# Fitting an antibody to an acidic loop of a secretion chaperone

A glutamate sits on a loop of the target, a type III secretion system chaperone from Gammaproteobacteria, with several antibody side chains gathered around it. The binder is an Fv with a heavy chain (HC) and a light chain (LC).

Target: MLNIIYRLYDALGLEIDGDEPALVIDNELTVYFKESDDCLEMCCPVGPLPTDVSRLYKALQLNYCGPVVLATDAENTVLLALLRFADSCLASELESGLQQLIATTRHLRKTIIES

Starting Fv: VH: EVQLVESGGGLVQPGGSLRLSCAASGFNLKYNTINWVRQAPGKGLEWVGEILREGKGFTTHYAESVKGRFTISRDDSKNSLYLQMNSLKTEDTAVYYCARERRYLKSIGGHYVYFDPWGQGTTVTVSS VL: DIVMTQTPLSLSVTPGQPASISCKSSQSLVDSNGSTYLNWVLQKPGQSPQRLIYEVSKLASGVPDRFSGSGSGTDFTLKISRVEAEDVGVYYCMQLLGLITFGQGTKLEIK

Co-folded model of the target and the binder:
């Protein structure tokens, strides 16, 4: 687990116990972390990918206006919400991003997945 | 397996001293908040004190009944905590447990919190 | 310090009958983020304490669904819908909002 993820856990008031770099929020949402050489990615599965064009267009429109990126998995079965950060970002920026990712995911689950 | 094991209990006279140990396995004590809890014979659970994780500066807090007499310390090389008990009184007779405080996110800034695991306890008897 | 008061302190129940334990705190256990730091702990005869319920009403893993917790703010209740022989022990409420404190304990026995 890299120094940035450790600092995020500490800012969130969580103890580190050697678990995989994923957070469960309210026993409801799971946020996965993926690191590359210069980037940290937060990924939250939203739900099954919609098959109707109307909801897919809505997801694409959100990509135009917001910082949260909507995407699909390699098999086109799951709608994903993503945020990416430079490796130089502050733990407070990660915390703000996480809050935004959670809020966006919950909104999408109600408006796109459950509608 | 995540585990806590207490040791060092025994018989001691009033005014004496004793040092208890709490050894952890399956997790790193440095990154976890640990609590001491005691139980006098036939009585309920009483919180004794805590040592916070590294990110909180290893700050310690104590129950008023033991403040100034008991000290929590740690040895990271042995993944162990110690409870140094000085100026012991007959009221300090109890089984002493250590327990790890776990936290999970409920929301940003909000947590589910509970103790897991508890150790099996070590018995301290203070009598003449 | 937050004072936790349990009633009753002792409870004798016929197997298959319900049981109810009350716990009151001297101040609200809700923090500014809406979390309620009230847990229930069970100590079976000859054993270390073990977690039973966290966040007022959430069952710890392996706890049967005949156990339930409820309440808000300062008043909390643990219920067992049908008491079984394995439920014998001492039940403690505890708060984790401030410096940790426990209720006095409620000893559950089979009649």
């Amino acid at each position: 687990m890299l120094n940035i993820i450790y600092r995020l856990y500490d800012a969130l008031g969580l103890e580190i116990d050697g678990d995989e770099p994923a957070l469960v929020i309210d026993n409801e949402l799971t946020v996965y972390f993926k690191e590359s050489d210069d980037c940290l990615e937060m990924c939250c599965p939203v739900g099954p990918l919609p098959t109707d064009v109307s909801r897919l267009y809505k997801a694409l429109q959100l990509n135009y206006c917001g910082p949260v990126v909507l995407a699909t998995d390699a098999e086109n079965t799951v709608l994903l919400a993503l945020l990416r950060f430079a490796d130089s970002c502050l733990a407070s920026e990660l915390e703000s991003g996480l809050q935004q990712l959670i809020a966006t995911t919950r909104h999408l689950r109600k408006t796109i997945i459950e509608s | 397996e995540v585990q806590l094991v207490e040791s060092g209990g025994g018989l001691v006279q009033p005014g004496g001293s004793l040092r208890l140990s709490c050894a952890a396995s399956g997790f790193n004590l440095k990154y976890n908040t640990i609590n001491w809890v005691r139980q006098a014979p036939g009585k309920g659970l009483e919180w004794v004190g805590e040592i916070l994780r590294e990110g909180k500066g290893f700050t310690t807090h104590y129950a008023e009944s033991v403040k100034g007499r008991f000290t929590i310390s740690r040895d990271d090389s042995k993944n162990s905590l110690y409870l140094q008990m000085n100026s012991l009184k007959t009221e300090d007779t109890a089984v002493y447990y250590c327990a790890r405080e776990r936290r999970y996110l409920k929301s940003i800034g909000g947590h589910y919190v509970y103790f897991d695991p508890w150790g099996q306890g070590t018995t301290v008897t203070v009598s003449s | 310090d937050i004072v936790m008061t349990q009633t009753p302190l002792s409870l004798s129940v016929t197997p298959g009958q319900p049981a109810s334990i009350s716990c009151k705190s001297s101040q609200s256990l809700v923090d500014s983020n809406g979390s309620t730091y009230l847990n229930w702990v069970l100590q079976k005869p000859g054993q270390s304490p073990q977690r039973l319920i966290y966040e007022v009403s959430k069952l710890a893993s392996g706890v049967p669904d005949r156990f339930s917790g409820s309440g808000s703010g300062t008043d909390f209740t643990l219920k067992i819908s049908r008491v079984e022989a394995e439920d014998v022990g001492v039940y403690y409420c505890m708060q984790l909002l401030g410096l940790i404190t426990f209720g006095q304990g409620t000893k559950l026995e089979i009649k």

That glutamate is target Glu15, with numbering sequential along each chain. Every structure and binding outcome here comes from computation, and none from measurement. Each variant is compared with the incumbent, the best design so far.

## HC tyrosine 104 to glutamine

Problem: Does this CDR-H3 change undermine what the incumbent already does well?

Solution: No, it is predicted to build on it. Tyrosine only grazes target Leu14, while glutamine lightly touches both Leu14 and Asn27. A smaller polar side chain may suit this spot, though such faint contacts explain little. The change is carried forward.

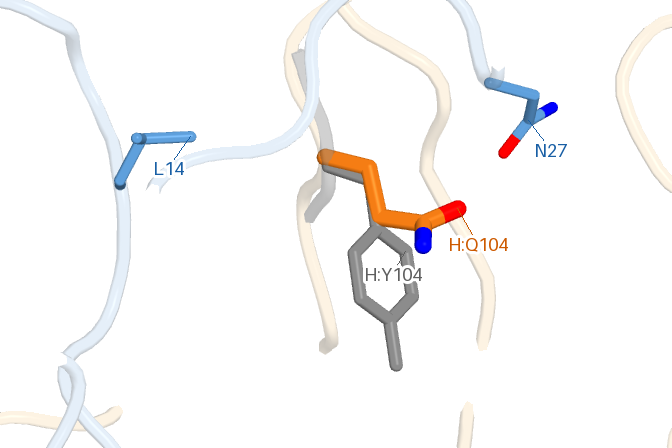
HC tyrosine 104 to glutamine beside target Leu14 and Asn27, with the old side chain gray, the new one orange and target residues blue. In every panel, a dashed line is a polar contact in that particular model; the text follows the consensus of the predictions, so the two can differ.

## HC leucine 105 to aspartate

Problem: Does aspartate at this CDR-H3 position help or hurt?

Solution: It hurts predicted binding badly. Leucine nestles against target Leu12, Leu14, Leu23 and Ile25, and its backbone hydrogen-bonds to that of Asp26. The variant cannot be placed reliably, probably because burying a charge in this hydrophobic patch is costly. Leucine stays.

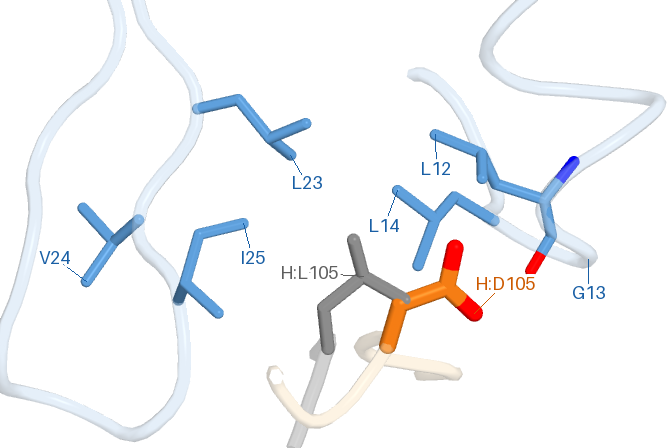
HC leucine 105 to aspartate, overlaid on the incumbent's pose, with target Leu12, Gly13, Leu14, Leu23, Val24 and Ile25.

## HC arginine 53 to tyrosine and arginine 102 to phenylalanine

Problem: In your opinion, do these changes push affinity up or down?

Solution: Down, by prediction. HC Arg53 in CDR-H2 forms salt bridges with target Asp10 and Glu15, as HC Arg102 in CDR-H3 does with target Asp17 and Glu20. The variant's pose is uncertain. Neutral rings cannot replace those charge pairs, a likely cause, but neither change can be blamed individually. Both arginines stay.

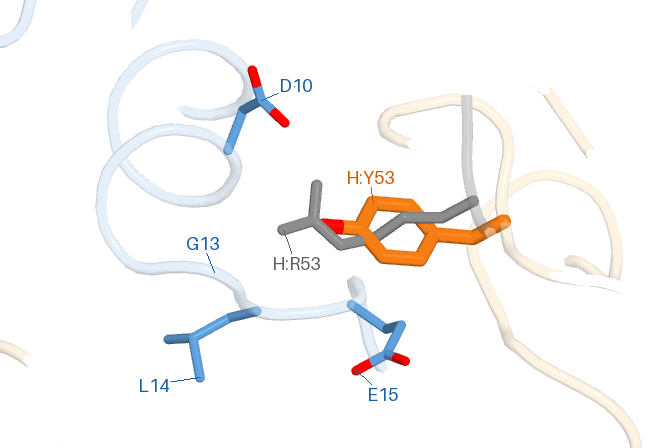
HC arginine 53 to tyrosine near target Asp10, Gly13, Leu14 and Glu15.

## HC arginine 103 to glutamine

Problem: Would you expect this CDR-H3 change to help the binder engage?

Solution: No, it is expected to hinder engagement severely. Arginine lies against target Glu15, whereas the variant has no dependable bound model. Shorter and uncharged, glutamine may fit that glutamate poorly. The incumbent stands.

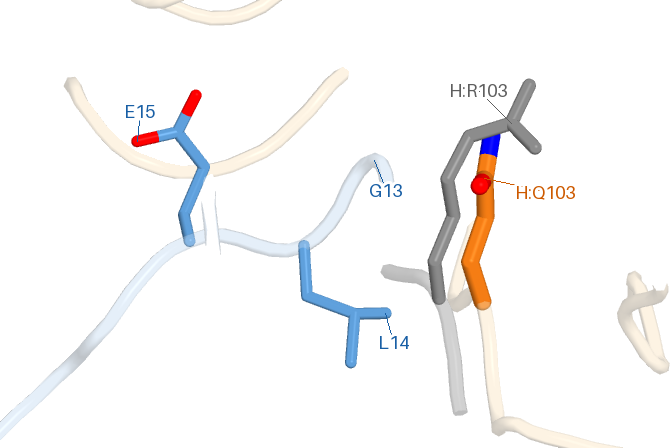
HC arginine 103 to glutamine beside target Gly13, Leu14 and Glu15.

## HC lysine 106 to tyrosine

Problem: Is binding gained or reduced with this CDR-H3 change?

Solution: Predicted binding is greatly reduced. Lysine only brushes target Ile25 and Asp26, and the variant has no trustworthy placement, so the contacts do not explain the loss. Lysine stays.

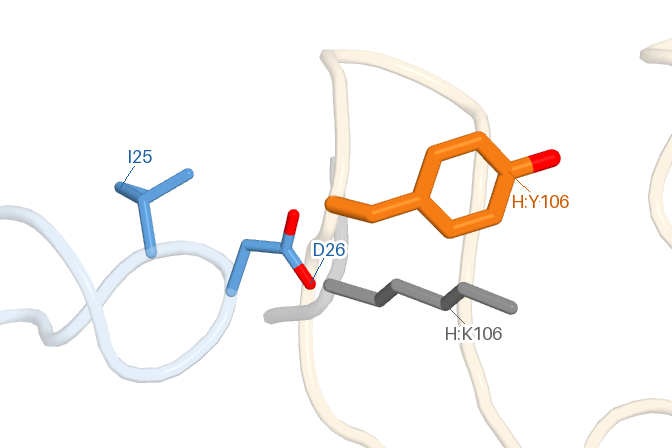
HC lysine 106 to tyrosine near target Ile25 and Asp26.

## HC arginine 103 to methionine and leucine 105 to isoleucine

Problem: Would this pair strengthen the binder's grip?

Solution: No, the modelled grip is far weaker. The incumbent sets arginine against target Glu15 and leucine in the hydrophobic patch; the new contacts are uncertain. Methionine offers glutamate no strong polar partner, and isoleucine branches nearer the backbone, so either could be responsible. Neither is kept.

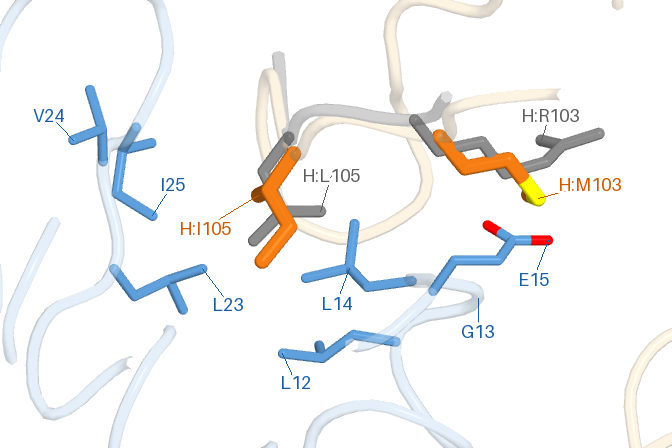
HC arginine 103 to methionine and leucine 105 to isoleucine, overlaid on the incumbent's pose, with target residues including Leu12, Glu15, Leu23 and Ile25.

## HC arginine 103 to leucine and leucine 105 to isoleucine

Problem: Does this pair undermine the incumbent's strengths?

Solution: Yes, it is predicted to undermine them severely. No reliable pose replaces the contacts with target Glu15 and the hydrophobic patch. A nonpolar side chain may be a poor neighbour for glutamate, but isoleucine appears in both this variant and the previous one and could explain both losses. The incumbent holds.

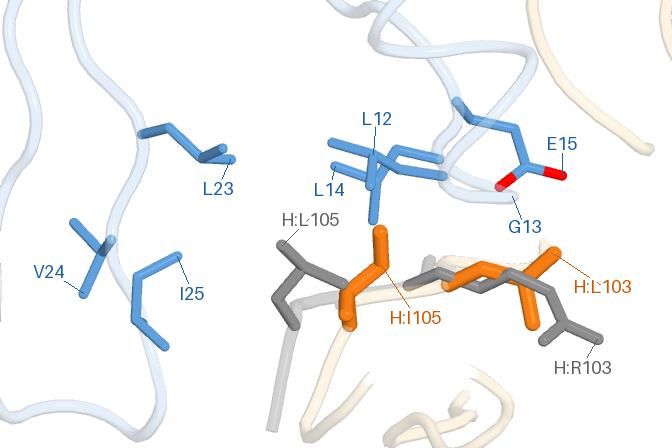
HC arginine 103 to leucine and leucine 105 to isoleucine, overlaid on the incumbent's pose, with target residues including Leu12, Glu15, Leu23 and Ile25.

## HC glutamate 101 to isoleucine

Problem: Does this CDR-H3 change help or hurt?

Solution: It helps predicted binding. Both side chains merely skim target Glu15, but with isoleucine present, HC Arg103 gains a salt bridge to it. Removing a nearby negative charge plausibly eases repulsion and favors that pairing. This variant becomes the incumbent.

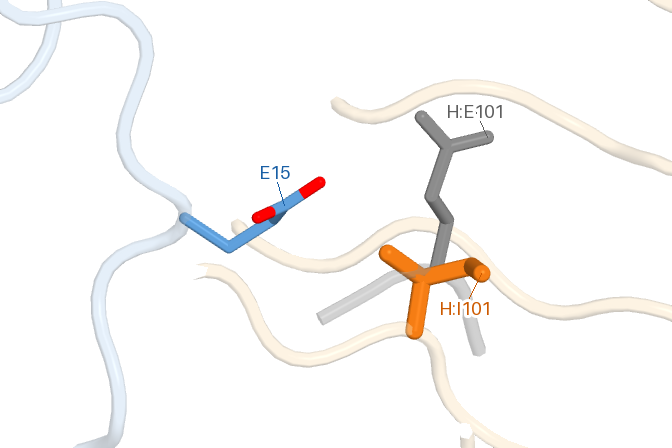
HC glutamate 101 to isoleucine near target Glu15.

## HC tyrosine 112 to aspartate

Problem: Would you say this CDR-H3 change moves affinity up or down?

Solution: Predicted affinity goes far down. Tyrosine rests against target Asp26 and hydrogen-bonds to it, while the variant finds no convincing pose. Aspartate lacks the ring and the donor hydroxyl, and probably repels that acid. Tyrosine stays.

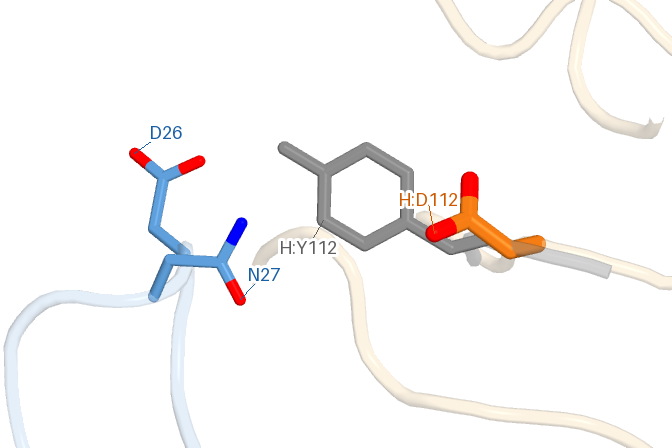
HC tyrosine 112 to aspartate beside target Asp26 and Asn27.

## HC threonine 33 to arginine and arginine 100 to tyrosine

Problem: Would you expect these changes to aid engagement?

Solution: No, computed engagement suffers greatly. HC Thr33 in CDR-H1 just reaches target Glu15, and HC Arg100 in CDR-H3 forms a salt bridge with target Asp17. The new contacts cannot be assigned. Crowding at HC position 33, loss of the bridge, or both could be the cause. Neither change is kept.

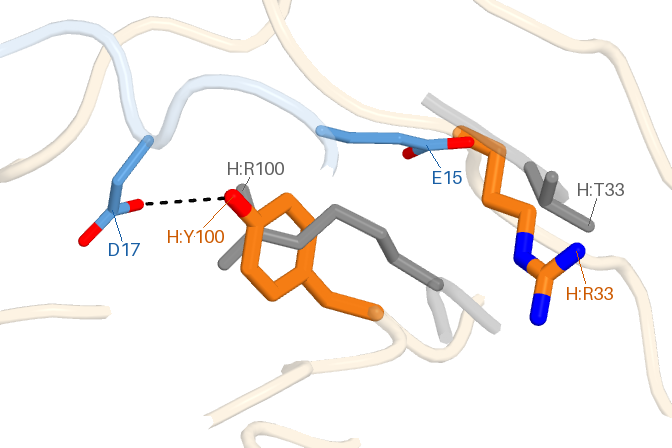
HC threonine 33 to arginine and arginine 100 to tyrosine near target Glu15 and Asp17.

## HC arginine 103 to histidine and serine 107 to glutamate

Problem: Is binding gained or reduced with these CDR-H3 changes?

Solution: Gained, in the prediction. Histidine still lies against target Glu15, replacing arginine's salt bridge with hydrogen bonds from its side chain and backbone. Neither serine nor glutamate at HC position 107 contacts the target steadily.

Elsewhere, HC Ile108 gains packing against target Leu12. HC Tyr31 loses a backbone hydrogen bond to target Ile16, and HC Arg53 and Leu105 lose packing against target Glu15 and Ile25, respectively. Histidine's bonding is a tempting explanation, but no variant separates the two changes. Both are carried forward.

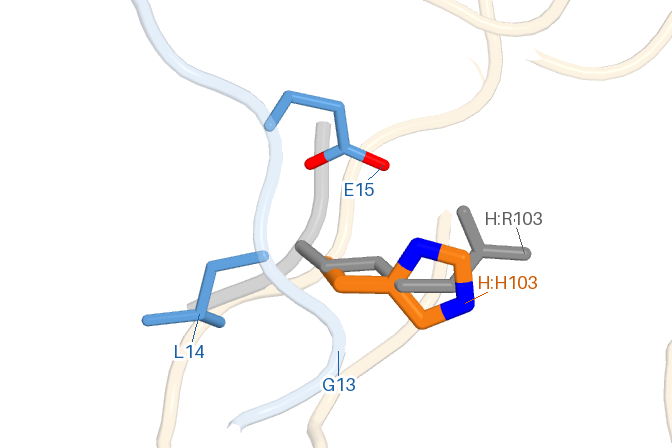
HC arginine 103 to histidine beside target Gly13, Leu14 and Glu15.

## HC arginine 100 to valine

Problem: Would valine here strengthen the grip?

Solution: No, it sharply weakens the predicted grip. Arginine pairs with target Asp17, which a short, neutral valine cannot do, and the variant has no secure pose. This single change shows that the arginine matters in its own right, probably through that salt bridge. It stays.

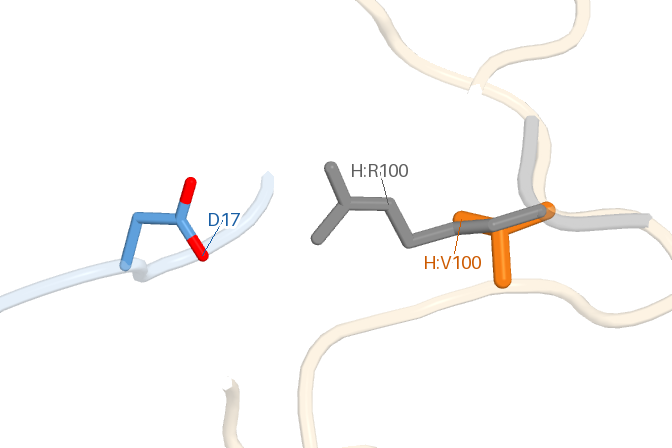
HC arginine 100 to valine, overlaid on the incumbent's pose, with target Asp17.

## HC histidine 103 to lysine

Problem: Does lysine undermine what the incumbent does well?

Solution: Yes, predicted binding falls steeply. Histidine packs and hydrogen-bonds against target Glu15, whereas lysine only grazes Gly13, Leu14 and Glu15. HC Tyr31 and Arg53 recover their lost contacts, and HC Arg102 gains a salt bridge to target Glu20, yet these do not compensate. Shape and hydrogen-bond geometry seem to matter more here than charge alone. Histidine stays.

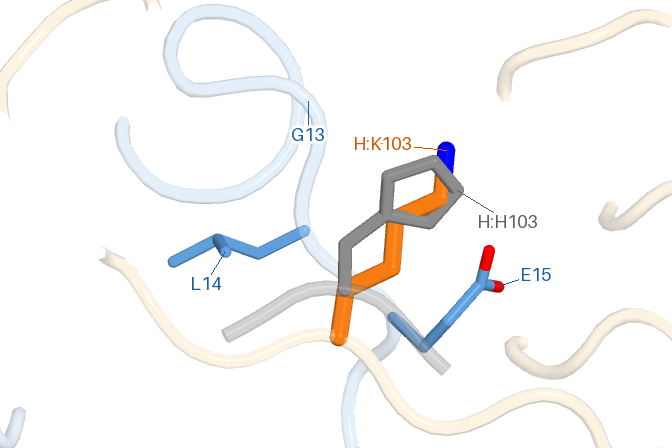
HC histidine 103 to lysine beside target Gly13, Leu14 and Glu15.

## HC asparagine 32 to glutamine and glutamine 104 to glutamate

Problem: Does this pair help or hurt?

Solution: Neither; predicted binding is about the same. In CDR-H1, HC Gln32 keeps asparagine's packing against target Glu15 and adds a hydrogen bond to the target Ile16 backbone. HC Gln104 hydrogen-bonds to target Asn27 in the incumbent, but glutamate only brushes Asn27 and Leu14. The effects may cancel, or both may be small. The incumbent stands.

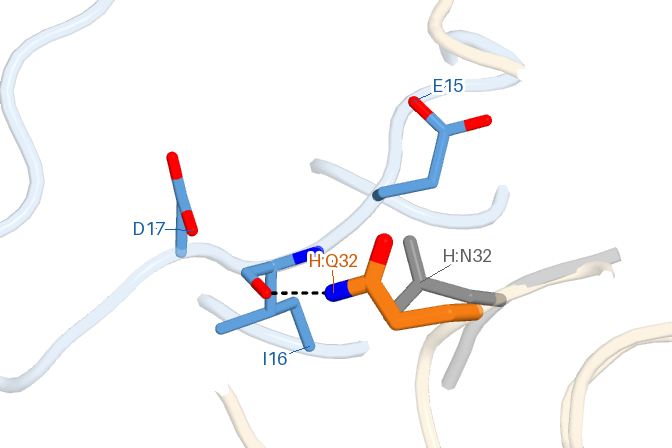
HC asparagine 32 to glutamine near target Glu15, Ile16 and Asp17.

## The resulting design

The best design carries HC glutamate 101 to isoleucine, arginine 103 to histidine, tyrosine 104 to glutamine and serine 107 to glutamate. It is predicted to bind far better than the start, with moderate confidence in the modelled interface.

Final Fv: VH: EVQLVESGGGLVQPGGSLRLSCAASGFNLKYNTINWVRQAPGKGLEWVGEILREGKGFTTHYAESVKGRFTISRDDSKNSLYLQMNSLKTEDTAVYYCARIRHQLKEIGGHYVYFDPWGQGTTVTVSS VL: DIVMTQTPLSLSVTPGQPASISCKSSQSLVDSNGSTYLNWVLQKPGQSPQRLIYEVSKLASGVPDRFSGSGSGTDFTLKISRVEAEDVGVYYCMQLLGLITFGQGTKLEIK

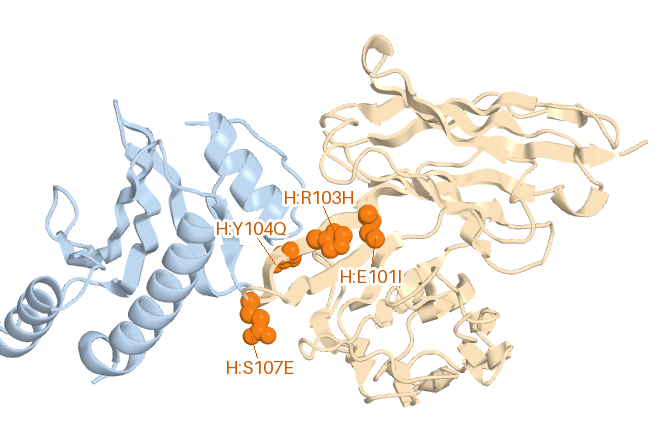
The whole final complex, with the target pale blue, the binder pale orange and side chains that differ from the start as orange spheres.

## What this target wants

The predictions favor arginines facing the target's aspartates: HC Arg53 at Asp10, and HC Arg100 and Arg102 at Asp17. Target Glu15 is more selective. Its favored partner is HC His103, tested alongside HC Glu107, with arginine also workable and a neutral side chain nearby at HC position 101.

Hydrophobic contact comes from HC Leu105 on target Leu23, HC Tyr31 on target Ile16, and HC Ile108 on target Leu12 and the helix around Leu98, though the latter two are never varied. The target's Asp26 and Asn27 take hydrogen bonds: the first from HC Tyr112 and the HC Leu105 backbone, the second from HC Gln104 and LC Tyr54.

On the HC, the predictions argue against acids at 101, 105 or 112, glutamine or lysine at 103, tyrosine at 104 or 106, and trading the aspartate-facing arginines for aromatic or aliphatic side chains.